Biochemist: How does a binder grip a shallow patch of alanine, glycine and leucine with charged side chains around its edges? That is the problem posed by this site on a YdeI/OmpD-associated family protein from a Euryarchaeota archaeon.

The target sequence is: MPELSEFVEPEALILALRAGRAKSWWDSAEASYRHGVLQWIAEAKRAGTKDKRITTVVDHCIRGEKIPNR

The starting design, an 86-residue minibinder, is: GSDDEEEQEDEEFIRYLKALIKIFKRLAKQAYRNGDPETSYDYAQAARIFRKMLRAFKKDYKRYKKEKAKAKKSKKKKKKGRKHKA

Modelled complex:
């Protein structure tokens, strides 16, 4: 079988959050917000779109901000 | 959207990633000068992560364009007329 991720959070997102020093902010956000964001990233069909969404989330987390309308 | 709009958006994202990488490299240098090597290592790692993403995104972008051009050439050869999806 292809490898299956049992984690909801993509590895690239987690690594970038830690390196950007925003992981604790992300972890302290409401579970409903995190769930909605992760669904939004997962909904991307094209790998490039997924990359855009991950980068947007990290950029906002570094500034201590939620993504609008998510 | 048009093919021009998506290409412009992808090229804008490439520029954005390049700028983001530069910002993290600058932050890493600043943190090192300020005597905070742990923060410096983290920001340098962030730059490496986004550089890896930039390389992968460029490959995906080039593959996507090649596949679009190949499909367009195939449709022209067949001349079946255009289908609209409303």
């Amino acid at each position: 079988m292809p490898e299956l991720s049992e984690f909801v959070e993509p590895e690239a997102l987690i690594l970038a959050l830690r390196a950007g020093r925003a992981k604790s902010w992300w972890d302290s956000a409401e579970a409903s917000y995190r769930h909605g964001v992760l669904q939004w990233i997962a909904e991307a069909k094209r790998a490039g779109t997924k990359d855009k969404r991950i980068t947007t989330v990290v950029d906002h987390c570094i500034r201590g901000e939620k993504i609008p309308n998510r | 959207g048009s093919d021009d709009e998506e290409e412009q958006e992808d090229e804008e994202f490439i520029r954005y990633l390049k700028a983001l990488i530069k910002i993290f490299k600058r932050l890493a240098k600043q943190a090192y000068r300020n005597g905070d090597p742990e923060t410096s290592y983290d920001y340098a790692q962030a730059a490496r992560i986004f550089r890896k993403m930039l390389r992968a995104f460029k490959k995906d972008y080039k593959r996507y364009k090649k596949e679009k051009a190949k499909a367009k050439k195939s449709k022209k050869k067949k001349k079946k007329g255009r289908k609209h999806k409303a």

Structural biologist: Two binder helices lie across that patch. Every structure and outcome here comes from a prediction model, so effects on binding are informed guesses rather than measurements. Each step mutates the running best and is compared with it. I mark target residues as such; all others are the binder's.

Biochemist: We begin with E38F+D42Y+D60E, in the second helix. E38 grazes target R21, D42 lies against target A19 and pairs with target R21, and D60 pairs with target R46.

Structural biologist: The predicted loss is large, and the binder finds no reliable placement. Tyrosine cannot replace the salt bridge at 42, which may matter, but the mutations cannot be separated.

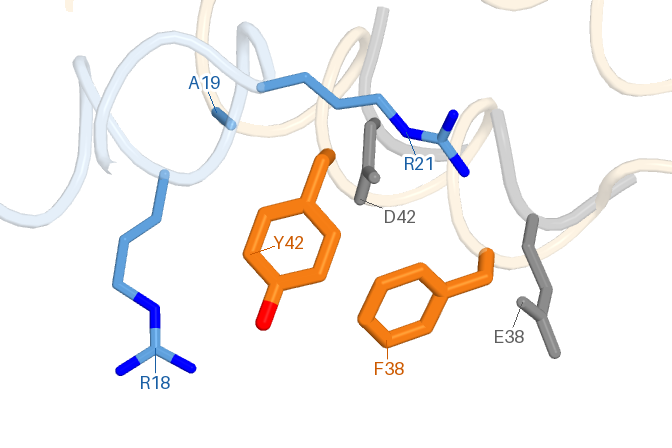
D42Y and E38F near target R18, A19 and R21, with old side chains gray, new ones orange and target residues blue. Throughout, dashed lines are the polar contacts of just the one model drawn; the text counts only contacts that most of the models share.

Biochemist: What about F13H+Y64F? F13, in the first helix, rests on target D51, K52 and T55, while Y64, in the second, leans on target R46.

Structural biologist: It ranks far lower. F64 keeps its contact, but H13 loses target D51, and T39 and Y43 leave the target's G20–R21 region. The smaller, more polar ring may cover its patch less well.

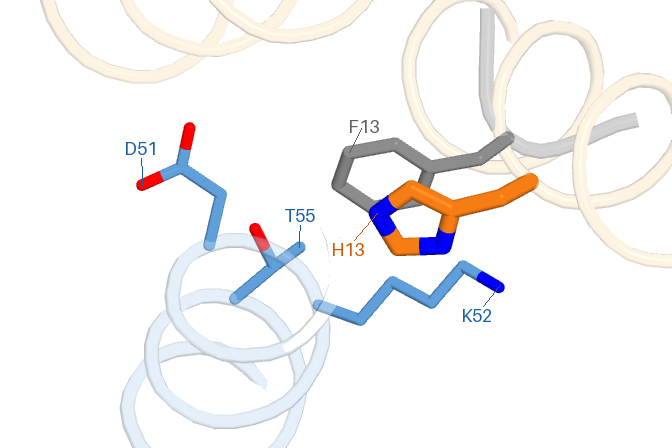
F13H beside target D51, K52 and T55.

Biochemist: And F13H+I49V? I49, midway along the second helix, contacts target L15 and A16.

Structural biologist: The rank is essentially unchanged, so we keep the starting design. H13 again loses target D51, and V49 sits on target A16 and A19. New contacts, including L17 on target T55 and F50 on target I62, may offset those lost. Histidine at 13 can evidently be accommodated.

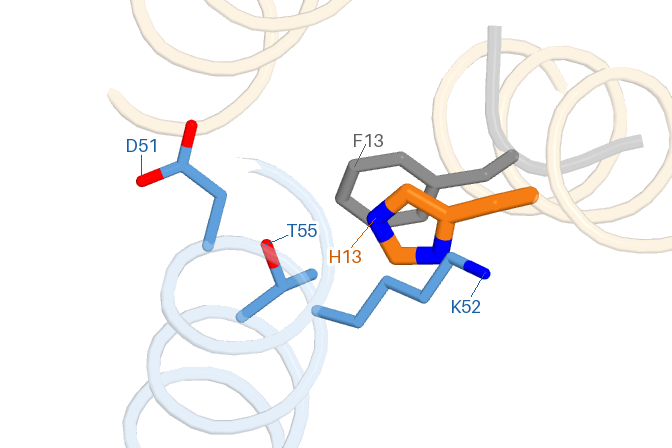
F13H with target D51, K52 and T55.

Biochemist: Next is F13H+F50Q. F50 covers target A16, T55 and V58.

Structural biologist: This is expected to be a much weaker binder, with no dependable docking arrangement. Since F13H was tolerated once, I suspect glutamine, which replaces a broad ring with a flexible polar chain on a largely nonpolar surface.

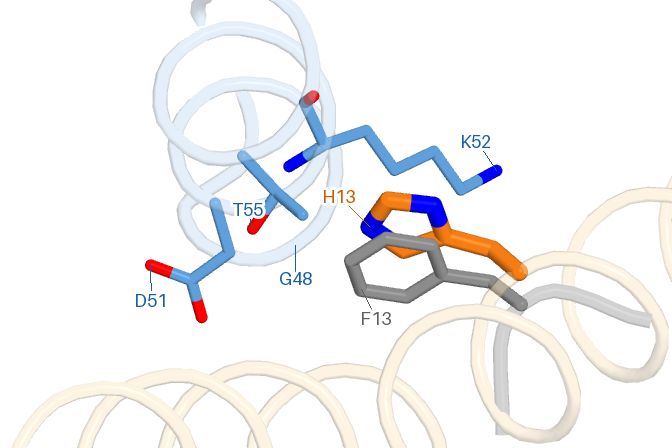
F13H in the variant overlaid on the earlier pose, near target G48, D51, K52 and T55.

Biochemist: How does F13H+F57H fare? F57 lies against target G48 and K52.

Structural biologist: It brings a large predicted loss, and the binder's position becomes uncertain. Both phenylalanines flank target K52, so making both rings polar plausibly weakens the packing around that lysine's hydrocarbon stem.

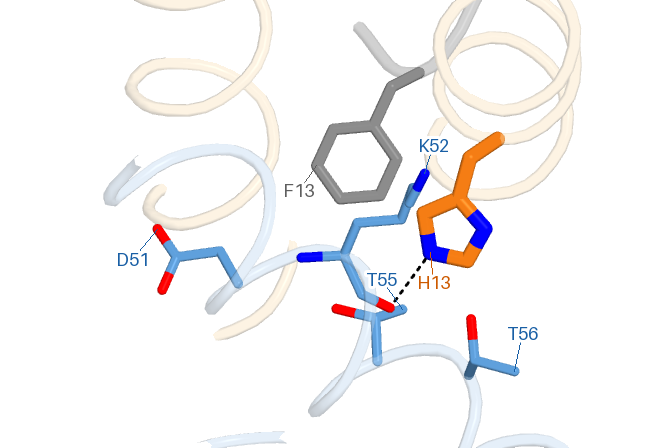
F13H near target D51, K52, T55 and T56.

Biochemist: Then E6D+E38Q. E6 forms a salt bridge with target R46, and E38 only brushes target R21.

Structural biologist: That ranks lower. Neither new residue holds a lasting contact. Aspartate is a methylene shorter than glutamate and may fall short of the arginine, while glutamine removes a charge near target R21.

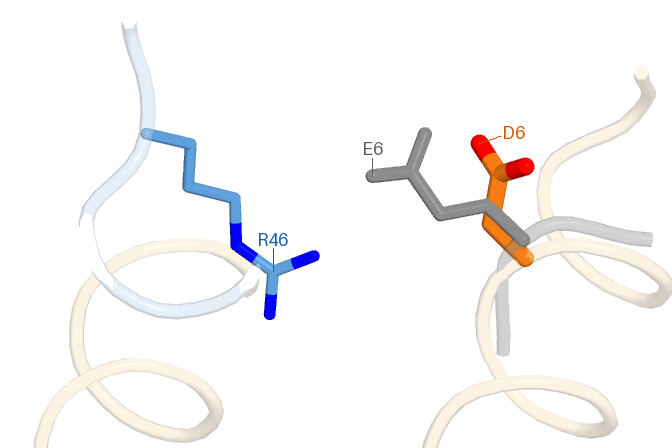
E6D and target R46.

Biochemist: Consider T39L+F50Q+D60E. T39 touches target R21, F50 covers the nonpolar center, and D60 pairs with target R46.

Structural biologist: It ranks much lower, without a trustworthy pose. Both F50Q variants behave this way, which fits a need for a ring there, although D60E has also appeared in another large loss.

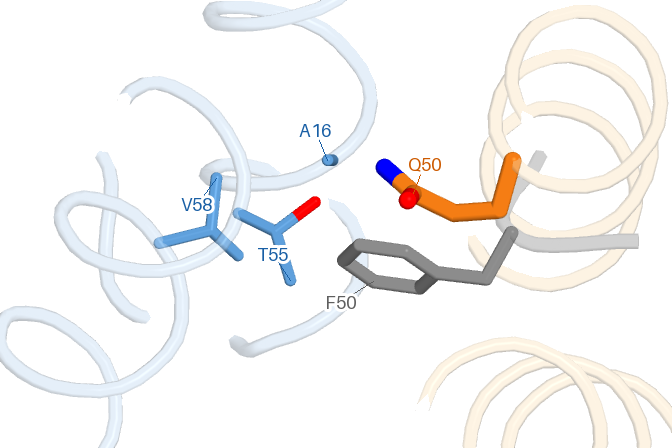
F50Q facing target A16, T55 and V58.

Biochemist: What happens with Y43Q+F50W+M53I? Besides F50, that changes Y43, which lies on target G20 and R21, and M53, on target D51.

Structural biologist: A much weaker binder is expected. Q43 loses steady contact, W50 trades target V58 for target A19, and I53 shifts to target A16. F24, T39 and D42 also lose packing. Tryptophan's bulk may displace the helix, though losing Y43's ring could matter as much.

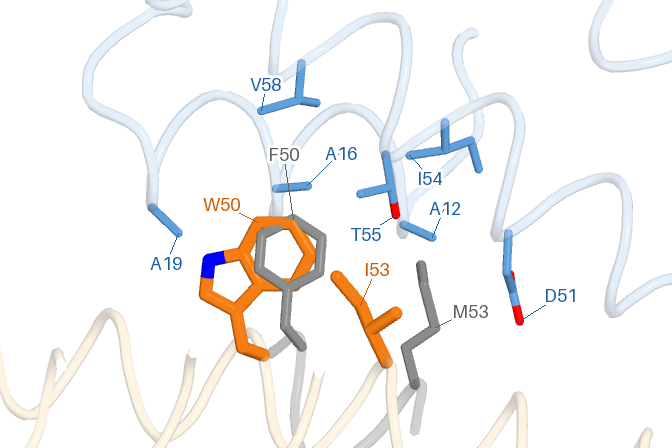
F50W and M53I among target A16, A19, D51, T55 and V58.

Biochemist: Now D10E+Y64V. D10 pairs with target R46 and K52, and Y64 rests on target R46.

Structural biologist: There is a large predicted loss. Yet E10 keeps the salt bridges and V64 still touches the arginine, while F13 slips off target D51. The contacts hardly explain so big a drop.

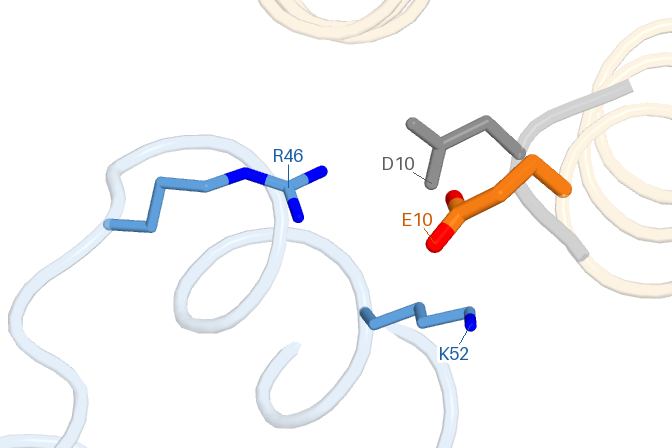
D10E with target R46 and K52.

Biochemist: And D42Q+Y43L? D42 contacts target A19 and pairs with target R21, and Y43 covers target G20 and R21.

Structural biologist: The design ranks far lower and has no well-defined placement. An acid and an aromatic ring both suit arginine's flat, positive end, and removing them together probably loosens this edge.

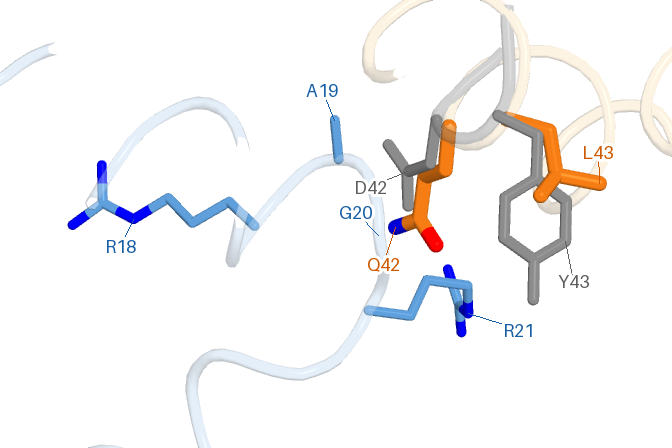
D42Q and Y43L in the variant overlaid on the earlier pose, near target R18, A19, G20 and R21.

Biochemist: What of A46L+I49V? The binder's A46 meets target A19, and I49 meets target L15 and A16.

Structural biologist: It is expected to be a weaker binder. L46 reaches target A16 as well as A19, and V49 keeps only target L15, while F24, D42 and Y43 lose packing. Leucine may wedge the helices apart where they approach closely.

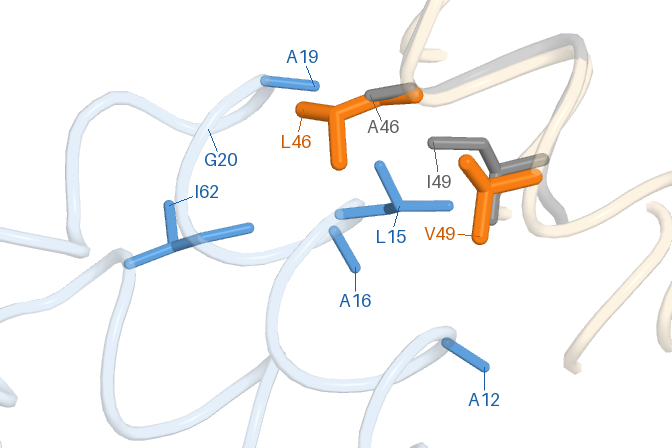
A46L and I49V against target L15, A16, A19 and G20.

Biochemist: Next, F57L+D60W. F57 lies on target G48 and K52, and D60 pairs with target R46.

Structural biologist: The predicted loss is large, with no convincing pose. Leucine may cover the exposed glycine backbone less well than a flat ring, and tryptophan swaps a charge for considerable bulk. Either could be responsible.

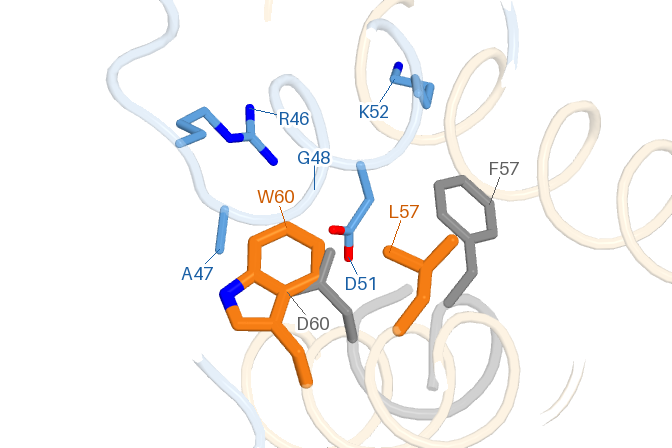
F57L and D60W near target R46, G48, D51 and K52.

Biochemist: How about T39V+Q45E+Y64F? Those residues touch target R21, A19 and R46, respectively.

Structural biologist: This ranks higher and becomes the running best. V39 and E45 keep the same partners, and F64 only skims its arginine. Valine may suit the stem of target R21, and glutamate the nearby positive charge, but the contacts reveal no clear cause. Y64F also appeared in a large loss, so context seems to matter.

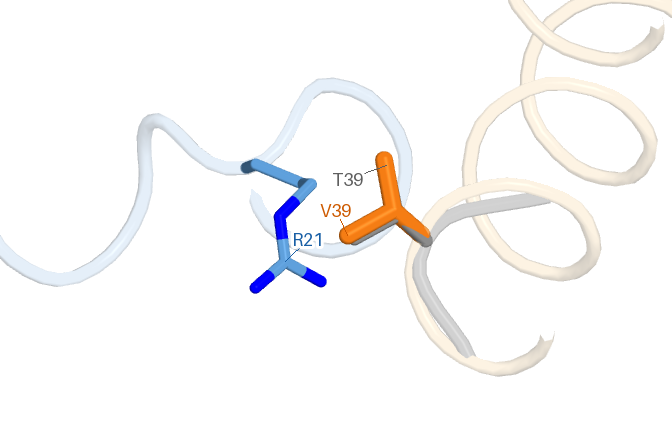
T39V beside target R21.

Biochemist: From there, E6R+A46G. E6 pairs with target R46, and the binder's A46 rests on target A19.

Structural biologist: It gives a predicted gain, and both mutations are carried forward. R6 lies against target R46 despite the like charge, and D10 and D60 lose their bridges to that residue. G46 scarcely meets target A19, while Y16 gains packing on target D59 and F24 on target G20. Arginines can stack, and glycine may allow a closer approach, consistent with the loss seen with leucine. Neither mutation is isolated.

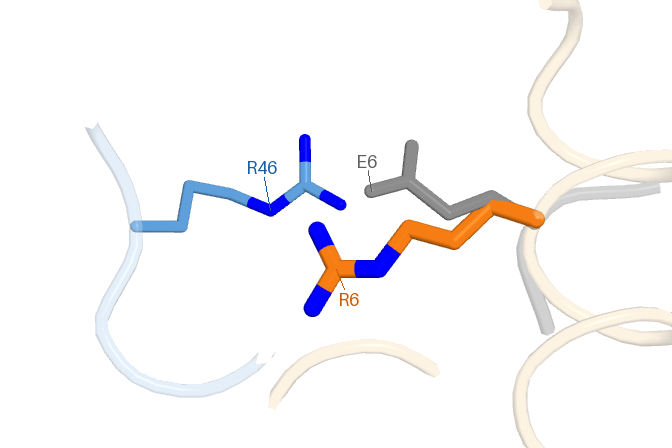
E6R next to target R46.

Biochemist: Then R6E+Y61L. R6 sits against target R46, and Y61 has no persistent target contact.

Structural biologist: That ranks lower, so R6 and Y61 stay. E6 and D10 regain their bridges to target R46, L61 grazes it, and Y16 loses packing on target D59. Restoring the charge pairs is not enough, although Y61L could itself be the cost.

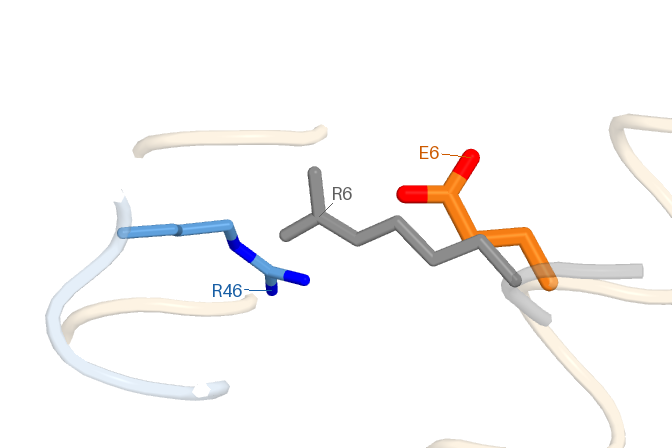
R6E and target R46.

Biochemist: What about I49A+F50Y? In the starting complex, I49 contacts target L15 and A16, and F50 covers target A16, T55 and V58.

Structural biologist: This is expected to be a stronger binder, and it is the new running best. A49 keeps target L15, and Y50 keeps target A16. F24 and Y43 gain target A19, and D42 gains target R18, while Y16 loses its hydrogen bond to target D59 and F24 leaves target I62. Trimming 49 may let the binder settle toward the target's A19 helix, with tyrosine preserving a ring of similar size at 50.

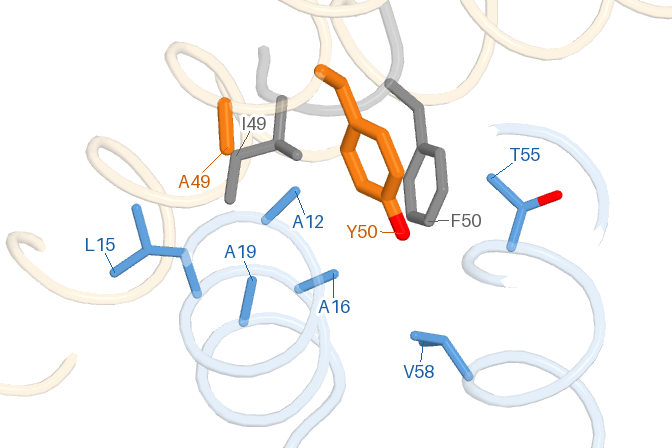
F50Y and I49A near target L15, A16, A19, T55 and V58.

Biochemist: Now F13H+A49V+K68V. F13 rests on target D51, K52 and T55, A49 touches target L15, and K68 makes no regular contact.

Structural biologist: It ranks far lower, and the docking becomes unreliable. H13 with V49 was tolerated in the starting design, so perhaps the adjusted fit leaves less room for valine, or K68V carries its own cost.

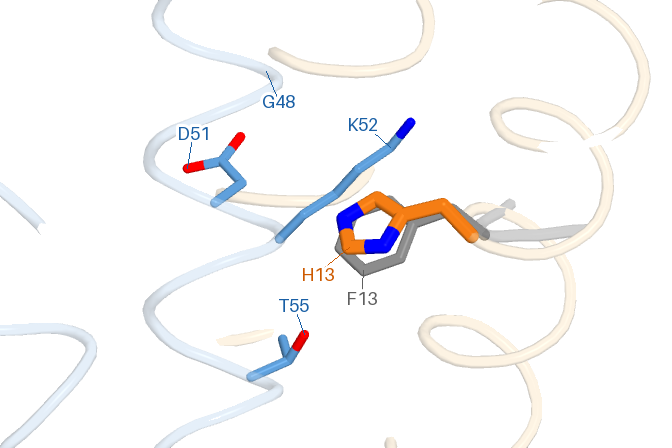
F13H in the variant overlaid on the earlier pose, with target G48, D51, K52 and T55.

Biochemist: And I23L+Y61L? They lie in the first and second helices, and neither old residue consistently touches the target.

Structural biologist: The result is a large predicted loss. Neither leucine makes steady contact either, so the interface offers no explanation. The binder's own helix packing may be disturbed, and Y61L has accompanied a loss in both its appearances.

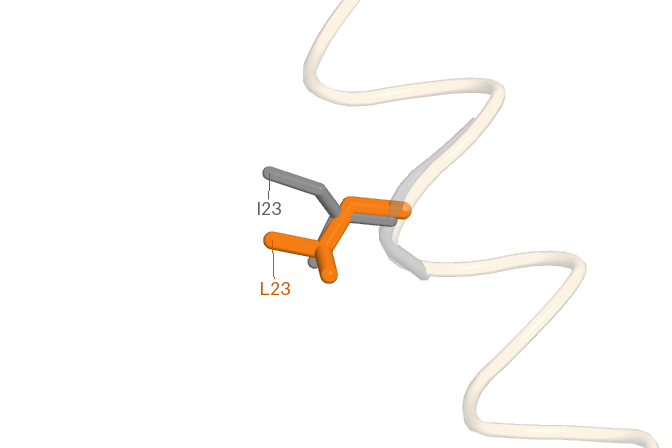
I23L, with no target residue close enough to be drawn.

Biochemist: Which design comes out best overall?

Structural biologist: The one carrying E6R+T39V+Q45E+A46G+I49A+F50Y+Y64F. It ranks far higher than the start, and its interface is predicted with confidence.

Its sequence is: GSDDEREQEDEEFIRYLKALIKIFKRLAKQAYRNGDPEVSYDYAEGARAYRKMLRAFKKDYKRFKKEKAKAKKSKKKKKKGRKHKA

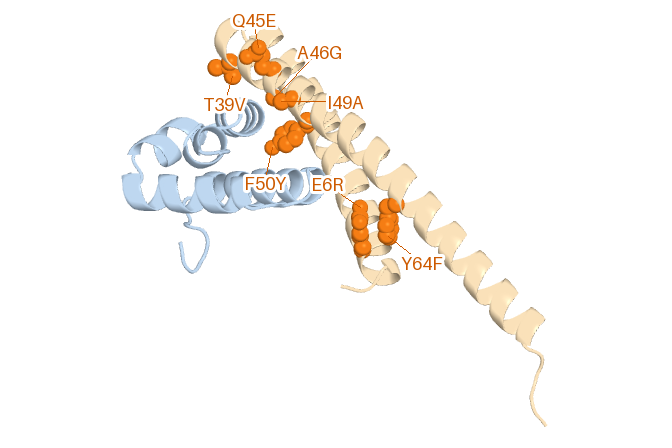
The whole final complex, with the target pale blue, the binder pale orange and side chains that differ from the start as orange spheres.

Biochemist: So what does this target want from a binder?

Structural biologist: The predictions favor aromatic and nonpolar cover for the target's D51–T55 stretch: F13 and F57 around target K52, M53 on target D51 and T55, and Y16 on target T55. Against the target's L15–A19 stretch, they favor small residues at 46 and 49, with tyrosine or phenylalanine at 50 and the rings of F24 and Y43 on target A19. E45 lies on target L15. At the edges, they favor aspartates, with D42 pairing with target R21 and D10 with target K52. Target R46 accepts R6 beside it, so a salt bridge there appears optional.

They disfavor bulk at 46, glutamine or tryptophan at 50, and replacing D42, Y43 or F57. Histidine at 13 is at best neutral, and even Y61, away from the contacts, seems worth keeping. Because every step combines mutations, each single-position preference remains an inference.